Shaping a small helical binder for FliJ

The target is FliJ, a flagellar export protein, from Xylanivirga thermophila.

Target sequence: MKKFKFTLQTLMDVKLAKKKQLLFELSIQLEYLEQQQNVLDGLNRKKQESVQNMYEFASDGATINLLRAYSDFNAMIEKDISVQYEKIEHTEGQIKAIREKLIDLFKEIDMLKDLKDRQYVEFCQQMDKREAAIIDELLTYKVGQGGRTYE

The site is a helical stretch running roughly from Leu11 to Gln35, with Gln94 and Lys101 nearby. The binder is a 93-residue miniprotein with three helices.

Starting sequence: SASKSRRKIIIKLAKMVIETLQEVLDKLEEVNDEEDSEEQKEIRKELKEIISNQLDLLKKILKKLEDGKDEKVRSYLKDYEKLRKRFQKLADQ

Backbone model:
């Protein structure tokens, strides 16, 4: 008894596995982005507090050495913020690339699903034709043997 | 803490990938290759090897994610990504 076999089933299975792999990688990159945003928020709070403290201390007559220390610290925080933006941009680039690959892969999988559906319909039609041919052959064989049925 | 819910989703996805890759590996081992060219046989052999190595890496990644030990995961993910790119190249042939 013949069963339906999709000629590209292995290819479709491999592409479905690829989709799941990309979704896994996407979920990891989204967690990285969230963590990176939290770090940036912390750096921005540190800078805001430090600038406010320096302003208040300067108003009370701070020494030039202490004000210089605050200024150096704020410059270091600004550098850290700049580096953090670069990390965020890199992760966002990775996320965009993964999404683009997923869109293309969804299209490929949909085309394979459509092809599978068409092959299944064709298979069913061929089975119907084969059954009809078998019935015709049996009727011809029965007549050729000279059998005559009463009733 | 950033999200226990997101870690749960990442773990679930890793398990789904492991299961899916194991199924593909099993199907590739069942393929009748009587009509395959030597090139097709070699591609299928290399694809089986890549999937097996991916499964080994994903199982290590899953264990580290479940244990909450994220430092080693990035190294395994880098190796896994290299294998995935090779997998994609072979699958497109």
């Amino acid at each position: 008894m013949k069963k339906f076999k999709f000629t590209l089933q292995t290819l479709m299975d491999v592409k479905l596995a690829k989709k799941k792999q990309l979704l896994f990688e996407l979920s990891i990159q989204l967690e990285y982005l969230e963590q990176q945003q939290n770090v940036l928020d912390g750096l921005n709070r540190k800078k805001q507090e430090s600038v406010q403290n320096m302003y208040e201390f300067a108003s009370d007559g701070a020494t030039i050495n202490l004000l210089r220390a605050y200024s150096d610290f704020n410059a270091m925080i600004e550098k850290d913020i700049s580096v953090q933006y670069e990390k965020i941009e890199h992760t966002e680039g990775q996320i965009k690339a993964i999404r683009e690959k997923l869109i293309d892969l969804f299209k490929e999988i949909d085309m394979l699903k459509d092809l599978k559906d068409r092959q299944y319909v064709e298979f069913c039609q061929q089975m119907d034709k084969r059954e009809a041919a078998i019935i015709d052959e049996l009727l011809t064989y029965k007549v050729g043997q000279g059998g005559r049925t009463y009733e | 803490s950033a999200s226990k819910s997101r870690r749960k989703i990442i773990i679930k996805l890793a398990k789904m990938v492991i299961e899916t890759l194991q199924e593909v590996l099993d199907k590739l081992e069942e393929v009748n290759d009587e009509e395959d060219s030597e090139e097709q046989k070699e591609i299928r052999k290399e694809l089986k090897e890549i999937i097996s190595n991916q499964l080994d890496l994903l199982k290590k990644i899953l264990k580290k994610l479940e244990d909450g030990k994220d430092e080693k995961v990035r190294s395994y993910l880098k190796d896994y990504e290299k294998l995935r790119k090779r997998f994609q190249k072979l699958a497109d042939q």

All structures and binding effects described here are computed, and none is measured. Each step mutates the running best and is compared with it.

What happens with alanine in place of Val24, a first-helix binder residue that rests against the target's Asp13?

Prediction: Affinity falls sharply, and no reliable complex emerges. Alanine may be too small to fill this spot or support the neighboring helices. Valine stays.

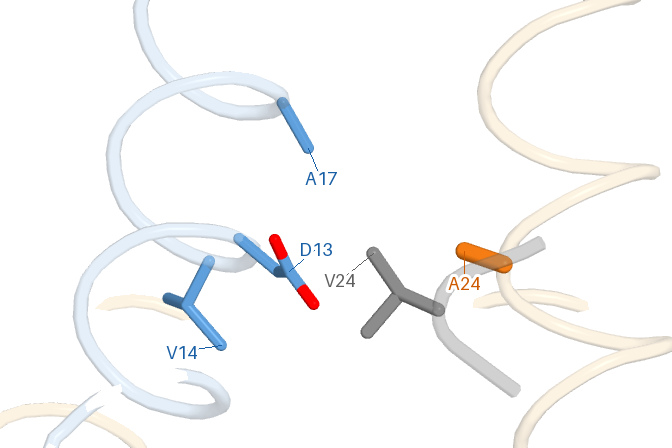
Alanine in place of Val24 near the target's Asp13, Val14 and Ala17, with the old side chain gray, the new one orange and target residues blue. Dashes in these pictures mark polar contacts in a single prediction; only those that persist from model to model count as bonds in the text.

What about phenylalanine in place of Leu58, which reaches from the binder's second helix to the target's Phe24?

Prediction: This mutation is predicted to diminish binding greatly. The binder finds no convincing placement, perhaps because a rigid ring crowds a space that suits leucine. Leucine is kept.

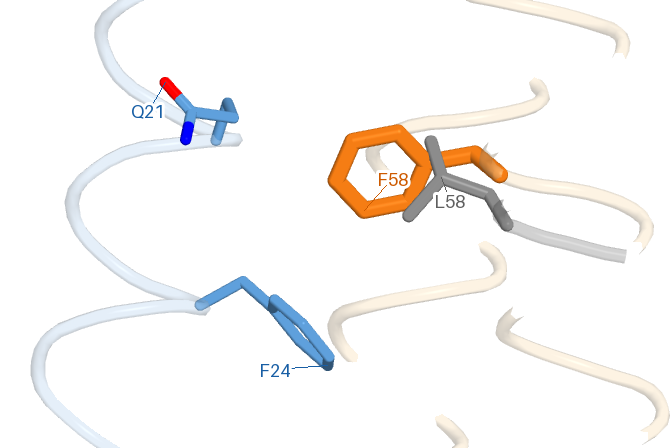
Phenylalanine in place of Leu58, with the target's Gln21 and Phe24.

How does the binder fare with glutamate in place of Met16 and phenylalanine in place of both Leu77 and Tyr80? Met16, in the first helix, grazes the target's Lys20. In the third, Leu77 meets the target's Phe24 and Ile28, while Tyr80 packs against and hydrogen-bonds to its Gln21.

Prediction: Affinity rises sharply, and all three mutations enter the running best. Glu16 forms a salt bridge with Lys20. Phe77 extends leucine's contacts to the target's Glu25 and Gln29, and Phe80 gives up the hydrogen bond but covers Gln21, Phe24 and Glu25. Broader packing and charge pairing probably help, though no single mutation can be credited.

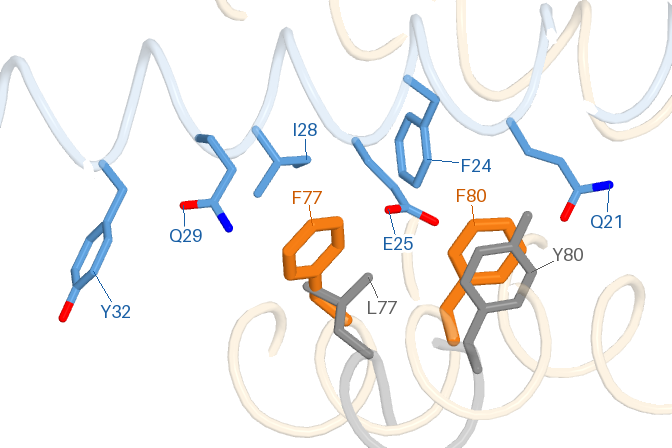
Phenylalanine in place of Leu77 and Tyr80, with target residues including Gln21, Phe24, Glu25 and Ile28.

What comes of lysine in place of Arg74, a third-helix residue that lies on the target's Tyr32 and hydrogen-bonds to its Gln35?

Prediction: Affinity holds about steady, so arginine remains. Lysine keeps the Tyr32 contact without the hydrogen bond, suggesting that either long, positive side chain serves.

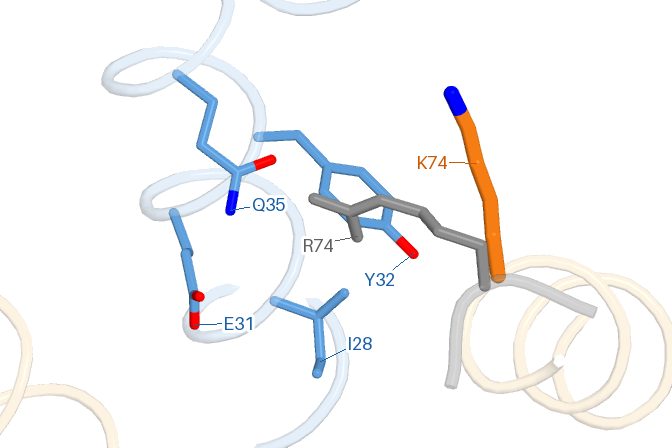
Lysine in place of Arg74, with the target's Ile28, Glu31, Tyr32 and Gln35.

And arginine in place of Glu16, the binder's salt-bridge partner for the target's Lys20?

Prediction: Affinity falls steeply, leaving no dependable bound arrangement. Repulsion between arginine and Lys20 is the likely cause. Glutamate stays.

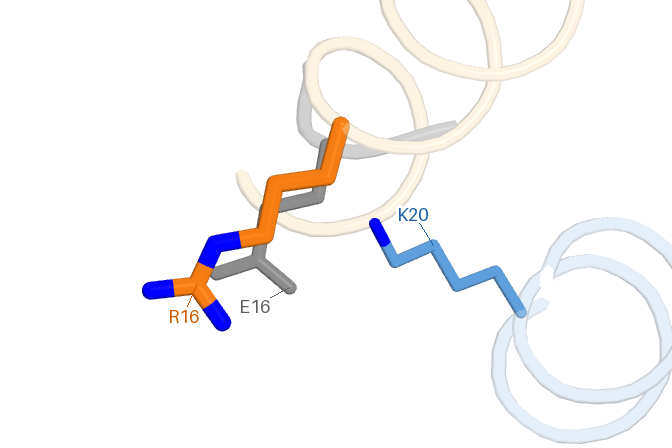
Arginine in place of Glu16, beside the target's Lys20.

What follows from aspartate in place of Gln88, which touches the target's Lys18 from late in the third helix?

Prediction: The mutation is predicted to boost binding and is carried forward. Asp88 touches the same lysine without a salt bridge, so contacts alone do not explain the gain. General attraction to this lysine-rich stretch may contribute.

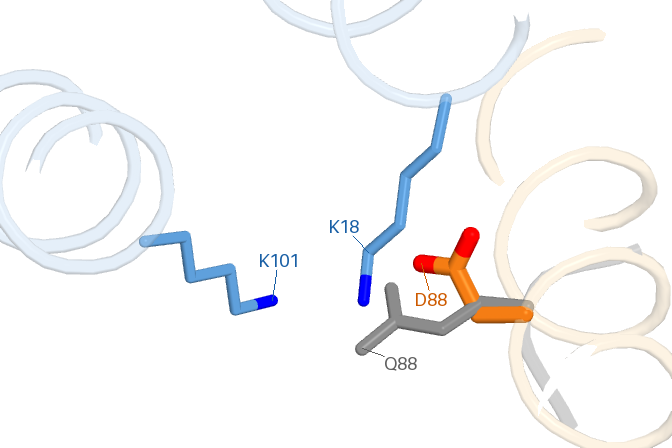
Aspartate in place of Gln88, with the target's Lys18 and Lys101.

What is the effect of lysine in place of Arg74, glutamate in place of Phe77 and histidine in place of Phe80? Arg74 lies on the target's Tyr32, while the two rings together cover its Gln21, Phe24, Glu25, Ile28 and Gln29.

Prediction: Affinity falls, and the running best stands. Lys74 still meets Tyr32, Glu77 hydrogen-bonds to Gln29 and Tyr32, and His80 hydrogen-bonds to Glu25, but positions 77 and 80 no longer touch Phe24 or Ile28. Since lysine alone was neutral earlier, the lost hydrophobic packing is the likelier cause.

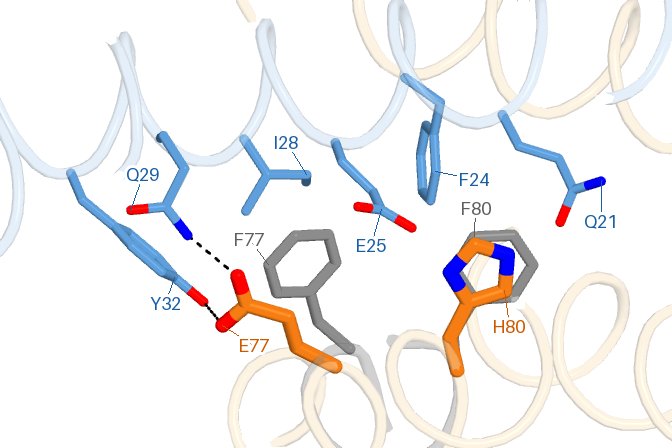
Glutamate in place of Phe77 and histidine in place of Phe80, with target residues including Phe24, Glu25, Gln29 and Tyr32.

How about arginine in place of Phe87, whose ring on the third helix sits against the target's Val14 and Lys18?

Prediction: A large fall in affinity is expected, so phenylalanine is retained. Arg87 hydrogen-bonds to the target's Gln21 and abandons both earlier contacts. Elsewhere, the binder's Arg7 and Asp88 gain salt bridges, but Glu16 loses its own, and Val17 and Ile61 leave the target's Phe24. Replacing a nonpolar ring with a positive charge near Lys18 plausibly unsettles the whole fit.

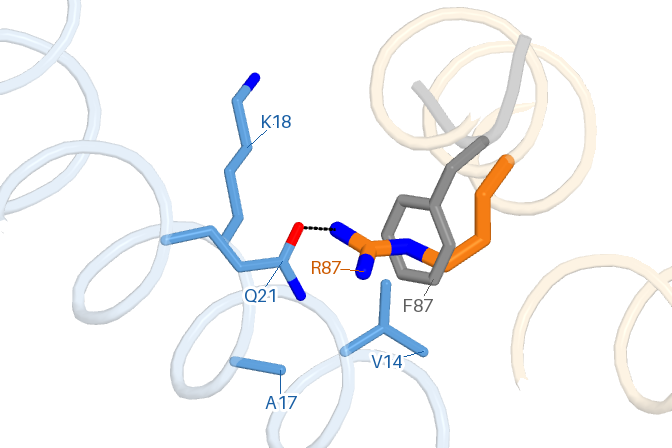
Arginine in place of Phe87, with the target's Val14, Ala17, Lys18 and Gln21.

What does threonine in place of Ile10 do, where the first helix packs against the target's Ser27, Ile28 and Glu31?

Prediction: Affinity rises, and Thr10 joins the running best. It keeps those contacts, adds Phe24 and hydrogen-bonds to Ser27 and Glu31, while the binder's Arg7 gains a salt bridge to Glu31. Threonine is branched like isoleucine but carries a hydroxyl, which seems to suit this partly polar patch.

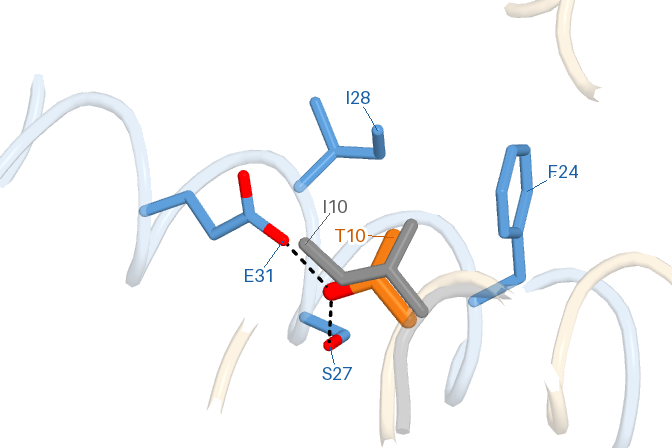
Threonine in place of Ile10, with the target's Phe24, Ser27, Ile28 and Glu31.

What happens with valine in place of Glu23, a first-helix residue with no lasting target contact?

Prediction: Affinity is essentially unchanged, and glutamate stays. Valine also makes no stable contact, which probably explains the indifference.

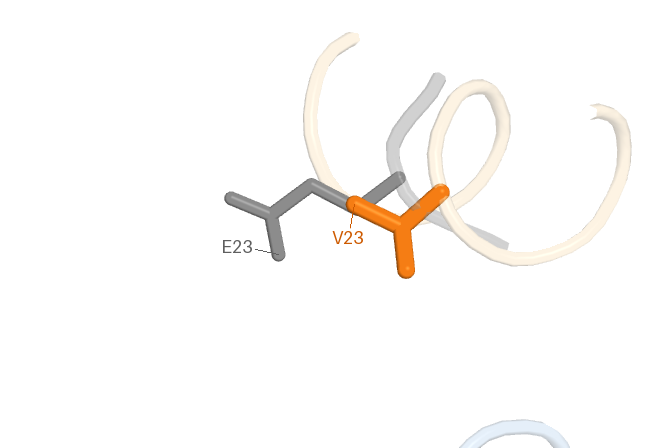
Valine in place of Glu23, with no target residue close enough to draw.

And lysine in place of Ser75, on the third helix and likewise without a regular partner on the target?

Prediction: Affinity stays level, so serine is kept. Even the longer lysine finds no lasting partner.

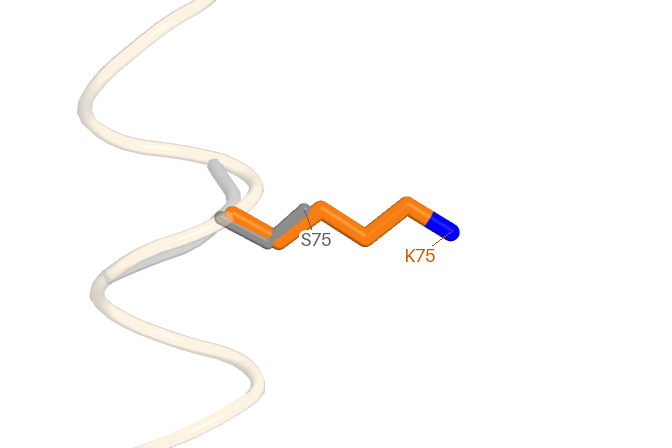
Lysine in place of Ser75, with no target residue near enough to show.

What about serine in place of Ala2, at the start of the first helix and with no consistent hold on the target?

Prediction: Binding is expected to remain much the same, and alanine stays. Serine only brushes the target's Glu34, apparently too lightly to matter.

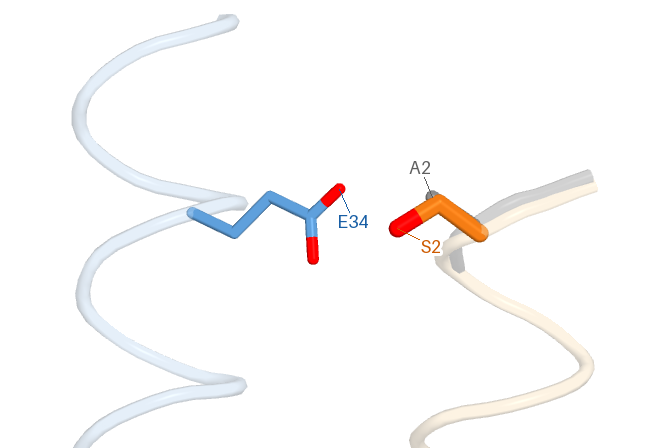
Serine in place of Ala2, near the target's Glu34.

How does the design respond to asparagine in place of Leu13, which leans from the first helix onto the target's Leu23 and Phe24?

Prediction: Affinity hardly moves, and leucine remains. Asn13 keeps Phe24 but loses Leu23, and the binder's Thr10 loses its hydrogen bond to Ser27. Neither contact appears essential.

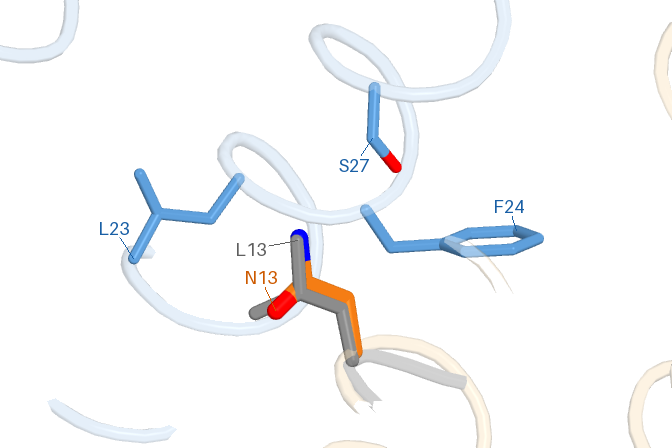
Asparagine in place of Leu13, with the target's Leu23, Phe24 and Ser27.

What results from aspartate in place of Glu16, phenylalanine in place of Val17 and histidine in place of Gln54? Glu16 pairs with the target's Lys20, Val17 packs against its Lys20, Gln21 and Phe24, and Gln54, in the second helix, hydrogen-bonds to its Gln21.

Prediction: Affinity is about the same, and none is adopted. The shorter Asp16 merely grazes Lys20, while Phe17 and His54 preserve their predecessors' contacts. The salt bridge may be dispensable, although gains and losses could be cancelling.

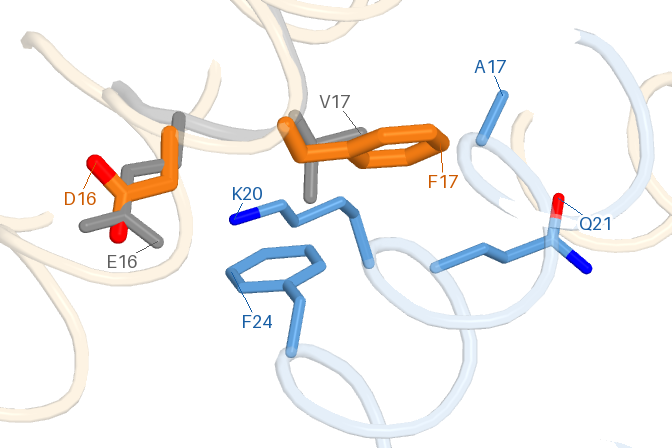
Phenylalanine in place of Val17 and aspartate in place of Glu16, with the target's Ala17, Lys20, Gln21 and Phe24.

What comes of serine in place of Asp70, lysine in place of Arg74 and arginine in place of Phe77, all in the third helix? Asp70 hydrogen-bonds to the target's Gln35, Arg74 bonds to its Gln29 and lies on Tyr32, and Phe77 covers Glu25, Ile28 and Gln29.

Prediction: Together they are predicted to diminish binding, and the running best is unchanged. Ser70 and Lys74 make only glancing contacts, and Arg77 retains just Ile28. Losing the ring and the hydrogen bonds probably loosens this end, though the blame cannot be divided.

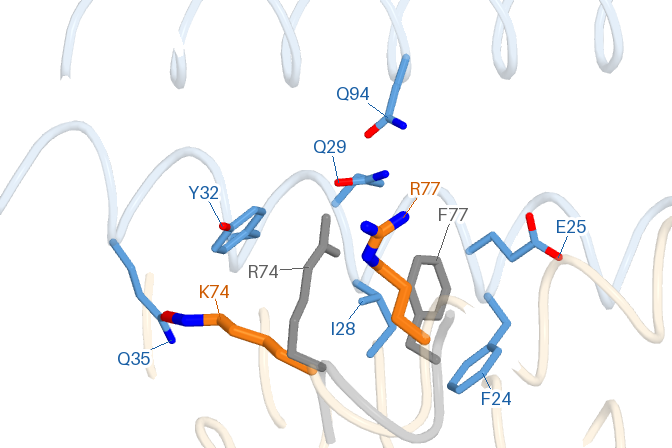
Arginine in place of Phe77 and lysine in place of Arg74, with target residues including Ile28, Gln29, Tyr32 and Gln35.

The best design overall carries Thr10, Glu16, Phe77, Phe80 and Asp88. Its predicted affinity is far above that of the start, and its interface is modelled with confidence.

Final sequence: SASKSRRKITIKLAKEVIETLQEVLDKLEEVNDEEDSEEQKEIRKELKEIISNQLDLLKKILKKLEDGKDEKVRSYFKDFEKLRKRFDKLADQ

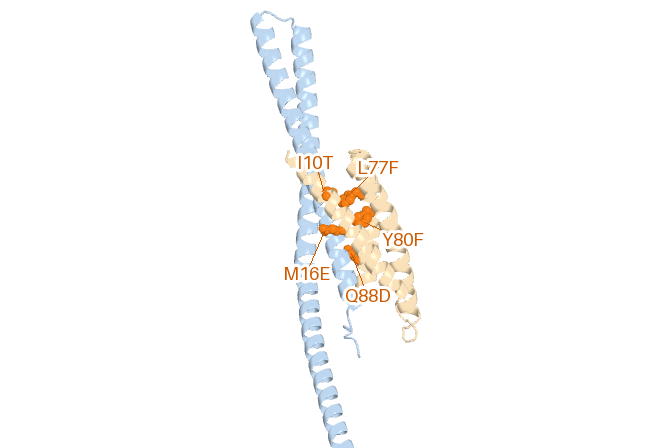
The final complex, with the target pale blue, the binder pale orange and side chains that differ from the start as orange spheres.

So what does this target want? The predictions favor a largely nonpolar cradle around the target's Phe24 and Ile28, built from binder Val17, Leu58, Ile61, Leu65, Phe77 and Phe80, with Phe87 covering the target's Val14. The rings at 77 and 80 are supported only by steps with several mutations. Around this cradle, the predictions favor threonine at binder position 10 beside the target's Ser27 and Glu31, and acidic side chains at 16 and 88 facing its Lys20 and Lys18. Binder Arg6, Arg7, Lys27 and Arg84 supply salt bridges to the target's acidic residues, though none was varied.

Binder positions 2, 13, 23, 74 and 75 tolerate the substitutions tried. The predictions argue against arginine at 16 or 87, shrinking Val24 to alanine, enlarging Leu58 to phenylalanine, and combinations that trade the rings at 77 and 80 for polar or charged side chains.